Nanobody design against a DUF4240 domain-containing protein from Capnocytophaga sputigena

Target: MNNTDKEQWFWNIIANAKEDRELLRTILMEFSKDNIVTFQEIFVDLAAELQCDPFTNYIEESEDGVEDVSHWVVSKGRTYYEKILKHPELIPYSIKGNDSDSDTILYGIADEVCLDKYNDVTGIY

Starting nanobody: QVQLVESGGGLVQAGGSLRLSCAASGFKEKVYVYAWYRQAPGKEREWVAAILLSSDTTKYADSVKGRFTISRDNAKNTVYLQMNSLKPEDTAVYYCYVLYGRVYWGQGTQVTVSA

Folding the sequences together gives this model.
């Protein structure tokens, strides 16, 4: 797959997960190790786009906060992610620190599945 | 609020043992994974051991298998890493990791193994 095809594939997986960690886990359990790693690579690359200027100007001053917000935005899907890219000032200042807001962050599920199926982590942060 | 506090790091001679603890608080929902990672100076952070709560199984990186044991005490919300037969190569900052609503990392605890 080329990079455009890989991004479409990634966003389709995010959309099918419907912001549900258990559903994403079920989807990824069908994947090869290489595909789980590729999924995590794209996730981290997309989040990294939000971890620098101008986006960090609008996020609380902490490395953990920047990571949490970026992972949350990717988890919301392509339409919202692209809206934030076009309008950086709309990025959330912080993810409200309660359990219900964190329920939609999909970042760690690839490592959980990789550990379960392959006794290894993706190695992608 | 979720909080992770590691303890038990220190200086030990090769062949010795240490037990790391990670006290976890603030969890209301199902934890999916407890794990330990480590990072040596100038190296990438690497996974060491995990408990998968969905399957109630433990997993270990090949470099520590047979020497390290991950365990938990649900009554105390504490995860342990028993490290035996320590080698200088085990020198690193050890981080507690929890997958709950999202991923949480501890602050790290230093382990130094002298020859």
């Amino acid at each position: 797959m080329n990079n455009t095809d890989k991004e479409q594939w990634f966003w389709n997986i995010i959309a099918n997960a419907k912001e549900d960690r258990e559903l994403l886990r079920t989807i990824l359990m069908e994947f090869s190790k290489d595909n789980i790693v590729t999924f995590q690579e794209i996730f981290v690359d997309l989040a990294a786009e939000l971890q620098c200027d101008p986006f960090t100007n609008y996020i609380e001053e902490s490395e953990d906060g920047v990571e949490d917000v970026s992972h949350w935005v990717v988890s919301k899907g392509r339409t919202y992610y692209e809206k934030i890219l076009k309008h950086p000032e709309l990025i959330p200042y912080s993810i409200k620190g309660n359990d219900s807001d964190s329920d939609t962050i999909l970042y760690g599920i690839a490592d959980e599945v990789c550990l379960d199926k392959y006794n290894d982590v993706t190695g992608i942060y | 609020q979720v909080q992770l506090v590691e303890s038990g790091g220190g200086l030990v001679q090769a062949g010795g043992s240490l037990r790391l603890s990670c006290a976890a608080s603030g969890f209301k929902e199902k934890v999916y994974v407890y794990a330990w990672y480590r990072q040596a100076p100038g190296k990438e952070r690497e996974w060491v051991a995990a408990i998968l709560l969905s399957s109630d199984t433990t997993k270990y990186a090949d470099s520590v298998k047979g020497r390290f044991t991950i365990s938990r005490d649900n009554a105390k919300n504490t995860v342990y890493l028993q490290m035996n037969s320590l080698k200088p190569e085990d020198t690193a900052v050890y981080y507690c990791y929890v997958l709950y609503g999202r991923v949480y990392w501890g602050q790290g605890t230093q382990v130094t193994v002298s020859a």

The site is a largely helical, acidic surface. The nanobody's CDR3 lies near target Asp68, Ile105 and Tyr107, while its CDR2 and framework cover target Leu115 and the loop from Asn119 to Val121. Numbering runs sequentially along each chain, not by an antibody scheme, and all mutations are in the nanobody. Every structure and binding effect here is computed, not measured. The starting design serves as the first lead.

1. Lysine 59 to serine, in CDR2, sharply reduces predicted binding. The lysine hydrogen-bonds to the backbone of target Asp116 and rests against target Asn119, whereas the mutant has no reliable pose. Serine is probably too short to reach this loop, and it removes a positive charge beside an acidic surface.

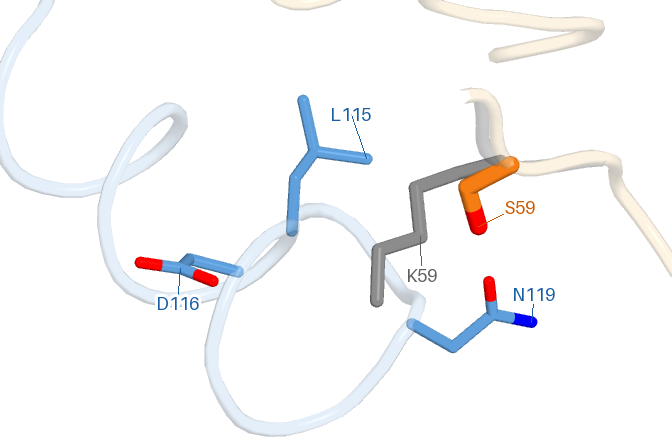
Lysine 59 to serine, overlaid on the earlier pose near target Leu115, Asp116 and Asn119, with the old side chain gray, the new one orange and target residues blue. Here and below, any dashes link polar atoms that lie close in one sampled model; the description keeps to bonds found in a majority of the models.

2. Lysine 28 to isoleucine (CDR1), leucine 52 to isoleucine (CDR2) and tyrosine 100 to arginine (CDR3) leave predicted binding about unchanged. Position 28 loses a marginal contact, and Ile52 adds target Glu112 to its neighbours. Position 100 trades hydrogen bonds with target Arg21 and Asp99 for a salt bridge to target Asp68. The pose shifts, gains and losses may cancel, and the lead stays.

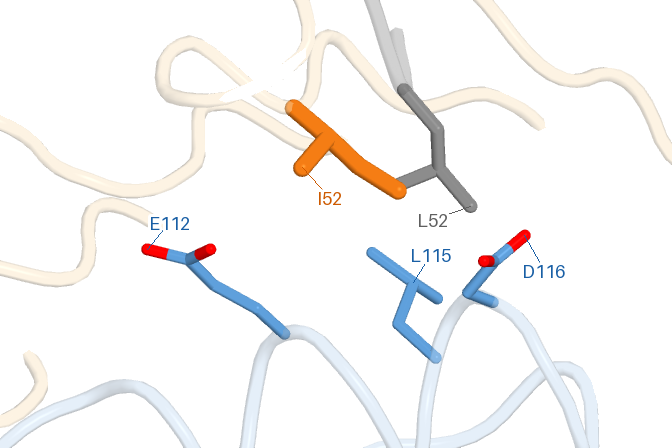
Leucine 52 to isoleucine beside target Glu112, Leu115 and Asp116.

3. With leucine 99 to arginine, in CDR3, the mutant ranks far lower. The leucine sits against target Gly108 and Glu112, and no dependable pose emerges without it. Despite the nearby acids, this spot seems too snug for a long, charged side chain.

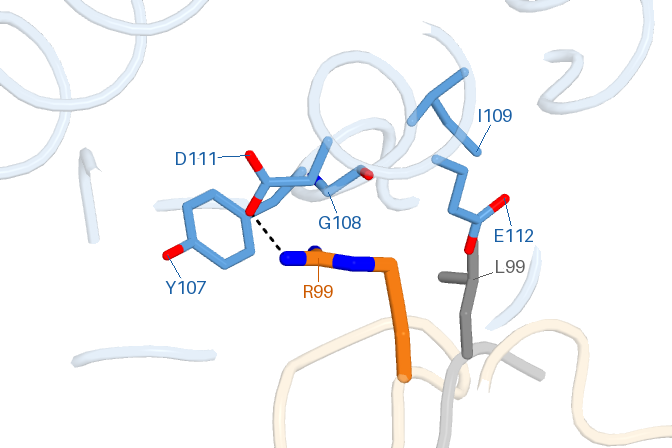
Leucine 99 to arginine among target Tyr107, Gly108, Asp111 and Glu112.

4. Leucine 52 to isoleucine, serine 54 to arginine (CDR2) and arginine 102 to serine (CDR3) together improve predicted binding. Ile52 keeps the contacts with target Leu115 and Asp116. Arg54 reaches much further than serine, forming salt bridges with target Glu22 and Glu112, though it lies close to the like-charged target Arg25. Nanobody Ser102 replaces a salt bridge to target Asp68 with hydrogen bonds to Asp68 and His71. The credit cannot be divided, and the whole mutant becomes the current lead.

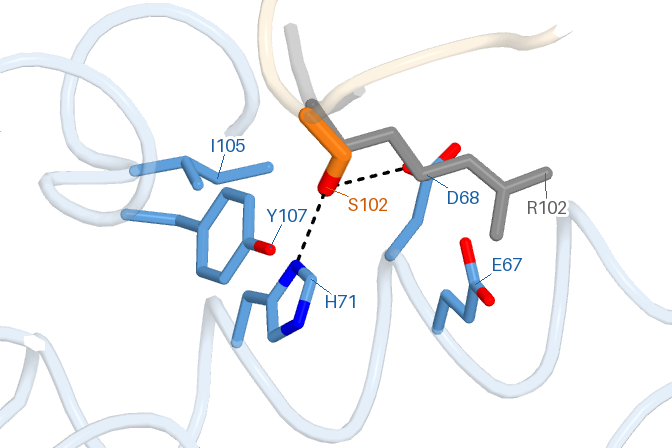
Arginine 102 to serine near target Asp68, His71 and Tyr107, with the old nanobody overlaid on the new pose.

5. Tyrosine 104 to asparagine, in CDR3, makes the modelled interaction much weaker. The tyrosine leans on target Asp64 and hydrogen-bonds to target Asp68, while the shorter asparagine makes no lasting contact. Nanobody Tyr97 and Ser102 also lose their hydrogen bonds, suggesting that the tyrosine helps seat the whole loop.

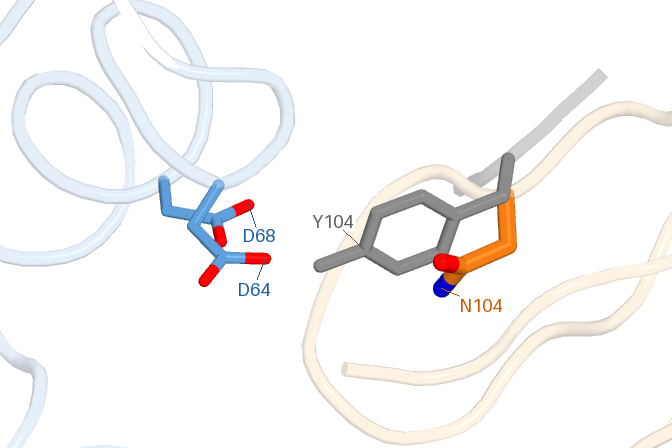
Tyrosine 104 to asparagine beside target Asp64 and Asp68.

6. After lysine 28 to serine and lysine 59 to arginine, predicted binding is essentially unchanged. Position 28 has little contact to lose. Arg59 keeps the lysine's contacts and adds a salt bridge to target Asp116 and a backbone hydrogen bond to target Leu115, but nanobody Ser102 lets go of target Asp68. Either long, basic residue appears acceptable at 59, and the current lead is retained.

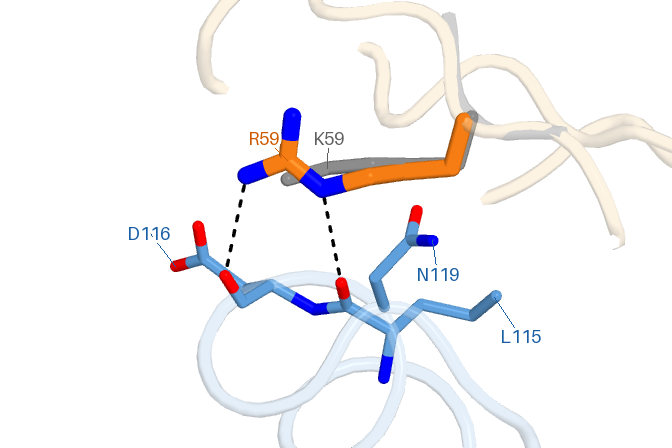
Lysine 59 to arginine near target Leu115, Asp116 and Asn119.

7. Glycine 101 to histidine, in CDR3, makes the modelled interaction much stronger. Glycine only grazes the target. Histidine nestles against target Asp68, Ile95, Ser102 and Ile105, and its backbone hydrogen-bonds to target His71. The ring probably fills vacant space, outweighing the lost salt bridge between nanobody Arg54 and target Glu112. This mutant is now the current lead.

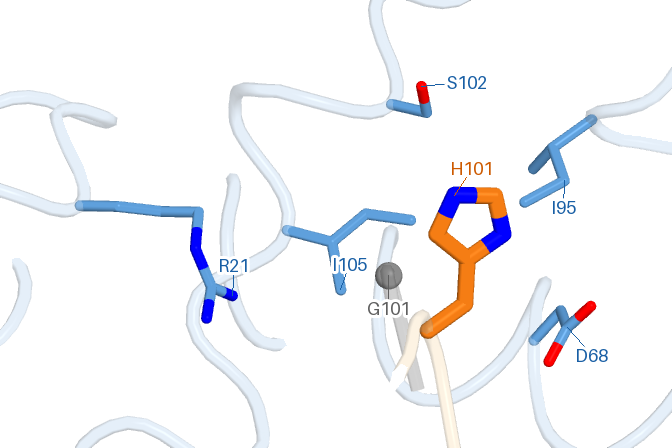
Glycine 101 to histidine among target Asp68, Ile95, Ser102 and Ile105.

8. Combining isoleucine 52 to arginine, leucine 99 to isoleucine and serine 102 to aspartate greatly reduces predicted binding. In the current lead, these positions meet target Leu115 and Asp116, Tyr107 and Gly108, and Asp68 and His71, respectively. The mutant cannot be placed with confidence. Aspartate beside target Asp68 may be repelled, but the other mutations could contribute.

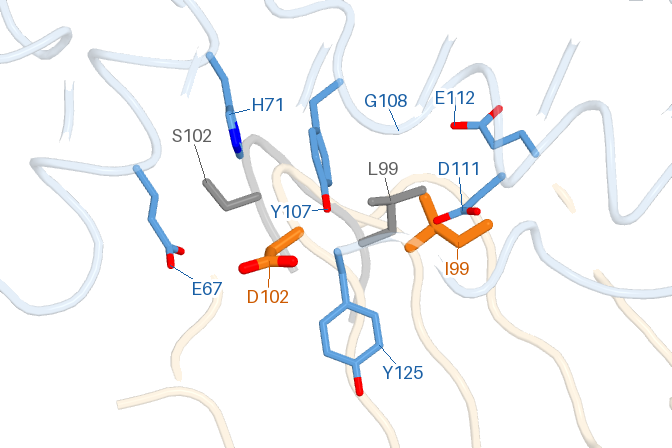
Leucine 99 to isoleucine and serine 102 to aspartate near target Glu67, His71, Tyr107 and Gly108.

9. A mutant carrying tyrosine 32 to valine (CDR1), isoleucine 52 to glycine and tyrosine 104 to phenylalanine ranks far lower. Position 32 moves from target Arg21 to Glu112, and Gly52 only brushes target Leu115 and Asp116. Phe104 still touches target Asp64 but lacks the hydroxyl that bonded to Asp68. Nanobody Trp47 also leaves target Leu115, and no single cause stands out.

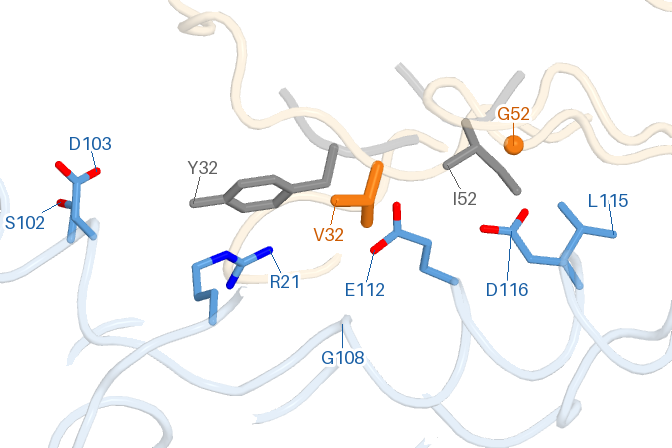
Tyrosine 32 to valine and isoleucine 52 to glycine near target Arg21, Glu112, Leu115 and Asp116.

10. Isoleucine 52 to phenylalanine, histidine 101 to tryptophan and serine 102 to tyrosine weaken the modelled interaction severely. No trustworthy pose remains. Each mutation enlarges a side chain already touching the target, at Leu115, Ile105 and Asp68 respectively, so crowding is a plausible cause.

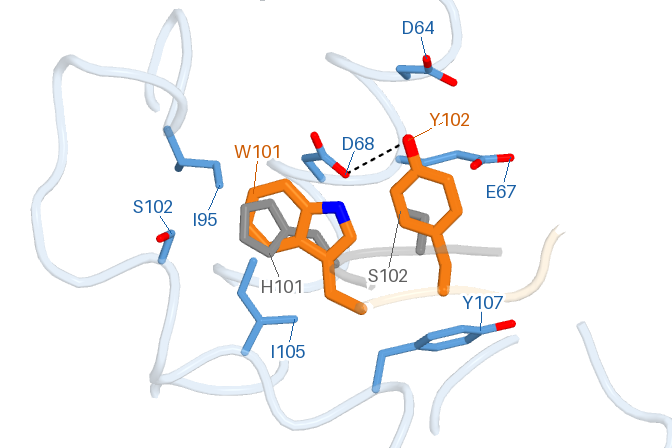
Histidine 101 to tryptophan and serine 102 to tyrosine near target Asp68, Ile95, Ser102 and Ile105.

11. Lysine 28 to tryptophan reduces predicted binding. The lysine skims target Lys96 and Gly97, and the tryptophan finds no consistent partner. Further away, nanobody Tyr97 loses its hydrogen bond to target Asp111 while other contacts form. The local contacts do not explain the drop.

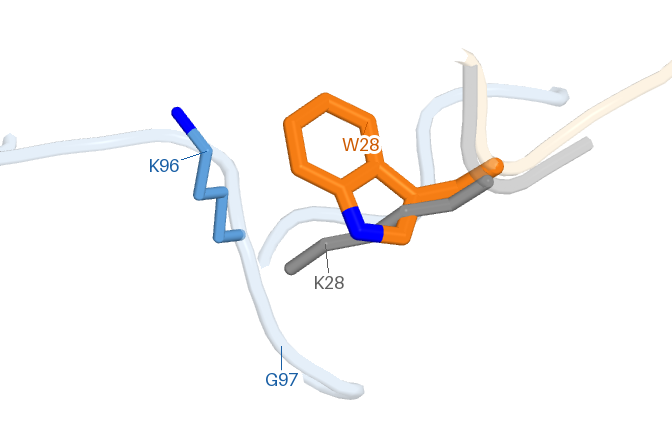
Lysine 28 to tryptophan near target Lys96 and Gly97.

12. With glutamate 29 to alanine and valine 33 to isoleucine, both in CDR1, the mutant ranks lower. Ala29 relieves a like-charge approach to target Asp103 but gives up a hydrogen bond to target Ser102. Ile33 extends beyond target Leu115 to Asp111 and Glu112. The lost bond or the extra hydrocarbon against acidic groups could be responsible.

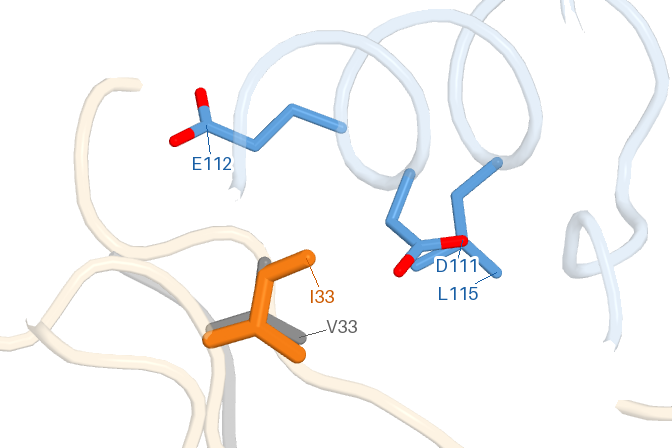
Valine 33 to isoleucine beside target Asp111, Glu112 and Leu115.

13. Alanine 50 to leucine (CDR2), tyrosine 97 to alanine (CDR3) and serine 102 to asparagine cause a large fall in predicted binding. The mutant has no credible pose. Leucine may overfill the gap against target Leu115, alanine cannot keep the hydrogen bond to target Asp111, and asparagine may fit poorly by target Asp68 and His71. These effects cannot be separated.

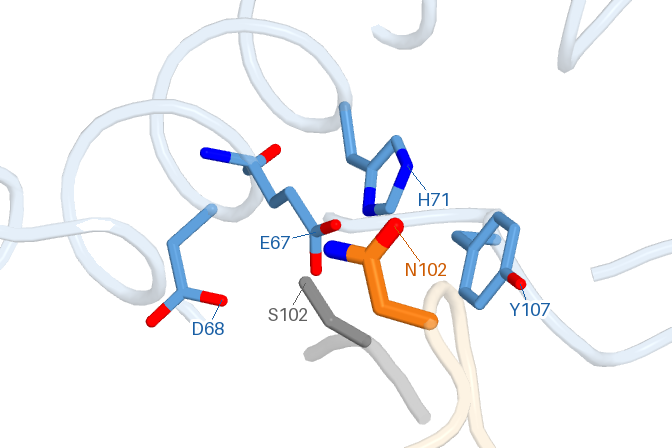
Serine 102 to asparagine, overlaid on the earlier pose near target Glu67, Asp68, His71 and Tyr107.

14. Isoleucine 52 to proline with tyrosine 100 to serine makes the modelled interaction stronger. Pro52 gives up steady contact with target Leu115 and Asp116, and position 100 hardly meets target Tyr107 before or after. Nanobody Tyr32 gains contact with target Glu112, while Glu29 and Lys59 lose hydrogen bonds. The contacts do not account for the gain, which may reflect loop shape. Both mutations carry forward into the current lead.

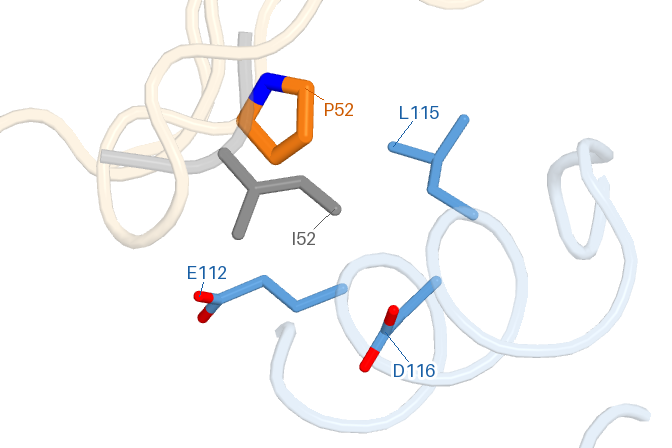
Isoleucine 52 to proline near target Glu112, Leu115 and Asp116.

15. Serine 102 to aspartate, on its own, ranks far lower. The serine hydrogen-bonds to target Asp68 and His71, but the mutant's pose is uncertain. A carboxylate near target Asp64, Glu67 and Asp68 is probably repelled, which could also explain mutant 8.

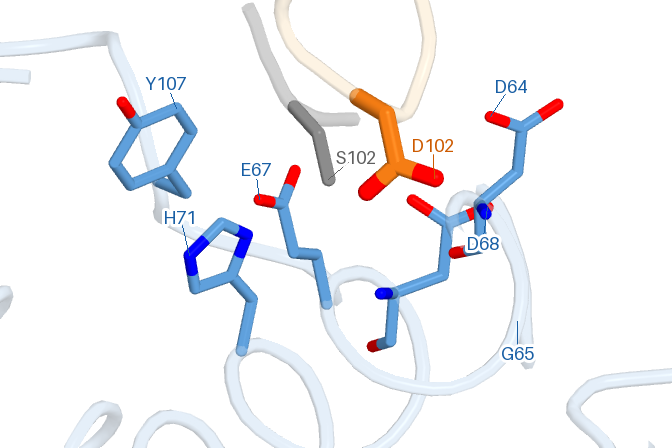
Serine 102 to aspartate, overlaid on the earlier pose near target Asp64, Glu67, Asp68 and His71.

16. Arginine 54 to serine, histidine 101 to glutamine and serine 102 to arginine reduce predicted binding. Position 54 swaps its salt bridge with target Glu22 for hydrogen bonds to target Glu112 and Asp116. Gln101 retains contact with target His71 and Ile105 and bonds to Asp68, but leaves target Ser102. Arg102 pairs with target Asp64 and Glu67 instead of Asp68 and His71. The new polar contacts apparently fail to repay what is lost.

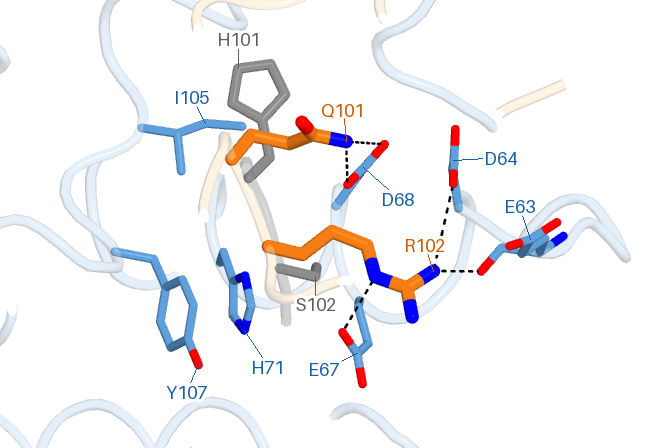
Histidine 101 to glutamine and serine 102 to arginine near target Asp64, Glu67, Asp68, His71 and Ile105.

Mutant 14 is the best design overall, ranking far higher than the start with a confidently predicted interface. Its changes are Pro52, Arg54, Ser100, His101 and Ser102.

Final nanobody: QVQLVESGGGLVQAGGSLRLSCAASGFKEKVYVYAWYRQAPGKEREWVAAIPLRSDTTKYADSVKGRFTISRDNAKNTVYLQMNSLKPEDTAVYYCYVLSHSVYWGQGTQVTVSA

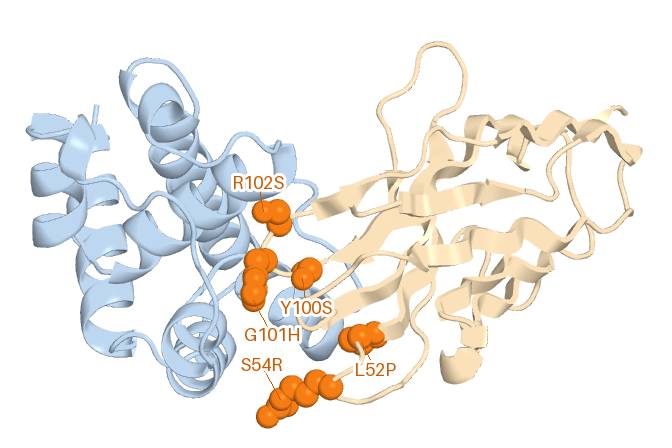
The final complex, with the target pale blue, the nanobody pale orange and side chains that differ from the start as orange spheres.

The predictions favor a binder whose CDR3 fits closely around target Asp68, His71, Ile105 and Tyr107. That means histidine at nanobody position 101, the clearest single gain, with a small hydrogen-bonding serine at 102, a nonpolar leucine at 99 and tyrosine at 104. Across the site, nanobody Val33, Trp47 and Ala50 cover target Leu115, and position 59 does best with a long, basic side chain. Arg54, paired with target Glu22, and Pro52 and Ser100 are favored only as parts of combined mutants.

The predictions argue against aspartate at nanobody position 102, arginine at 99, short replacements at 59 or 104, tryptophan at 28 and several bulky substitutions at once. Although the target is acidic, extra salt bridges do not reliably improve predicted binding, and fit appears to matter as much as charge.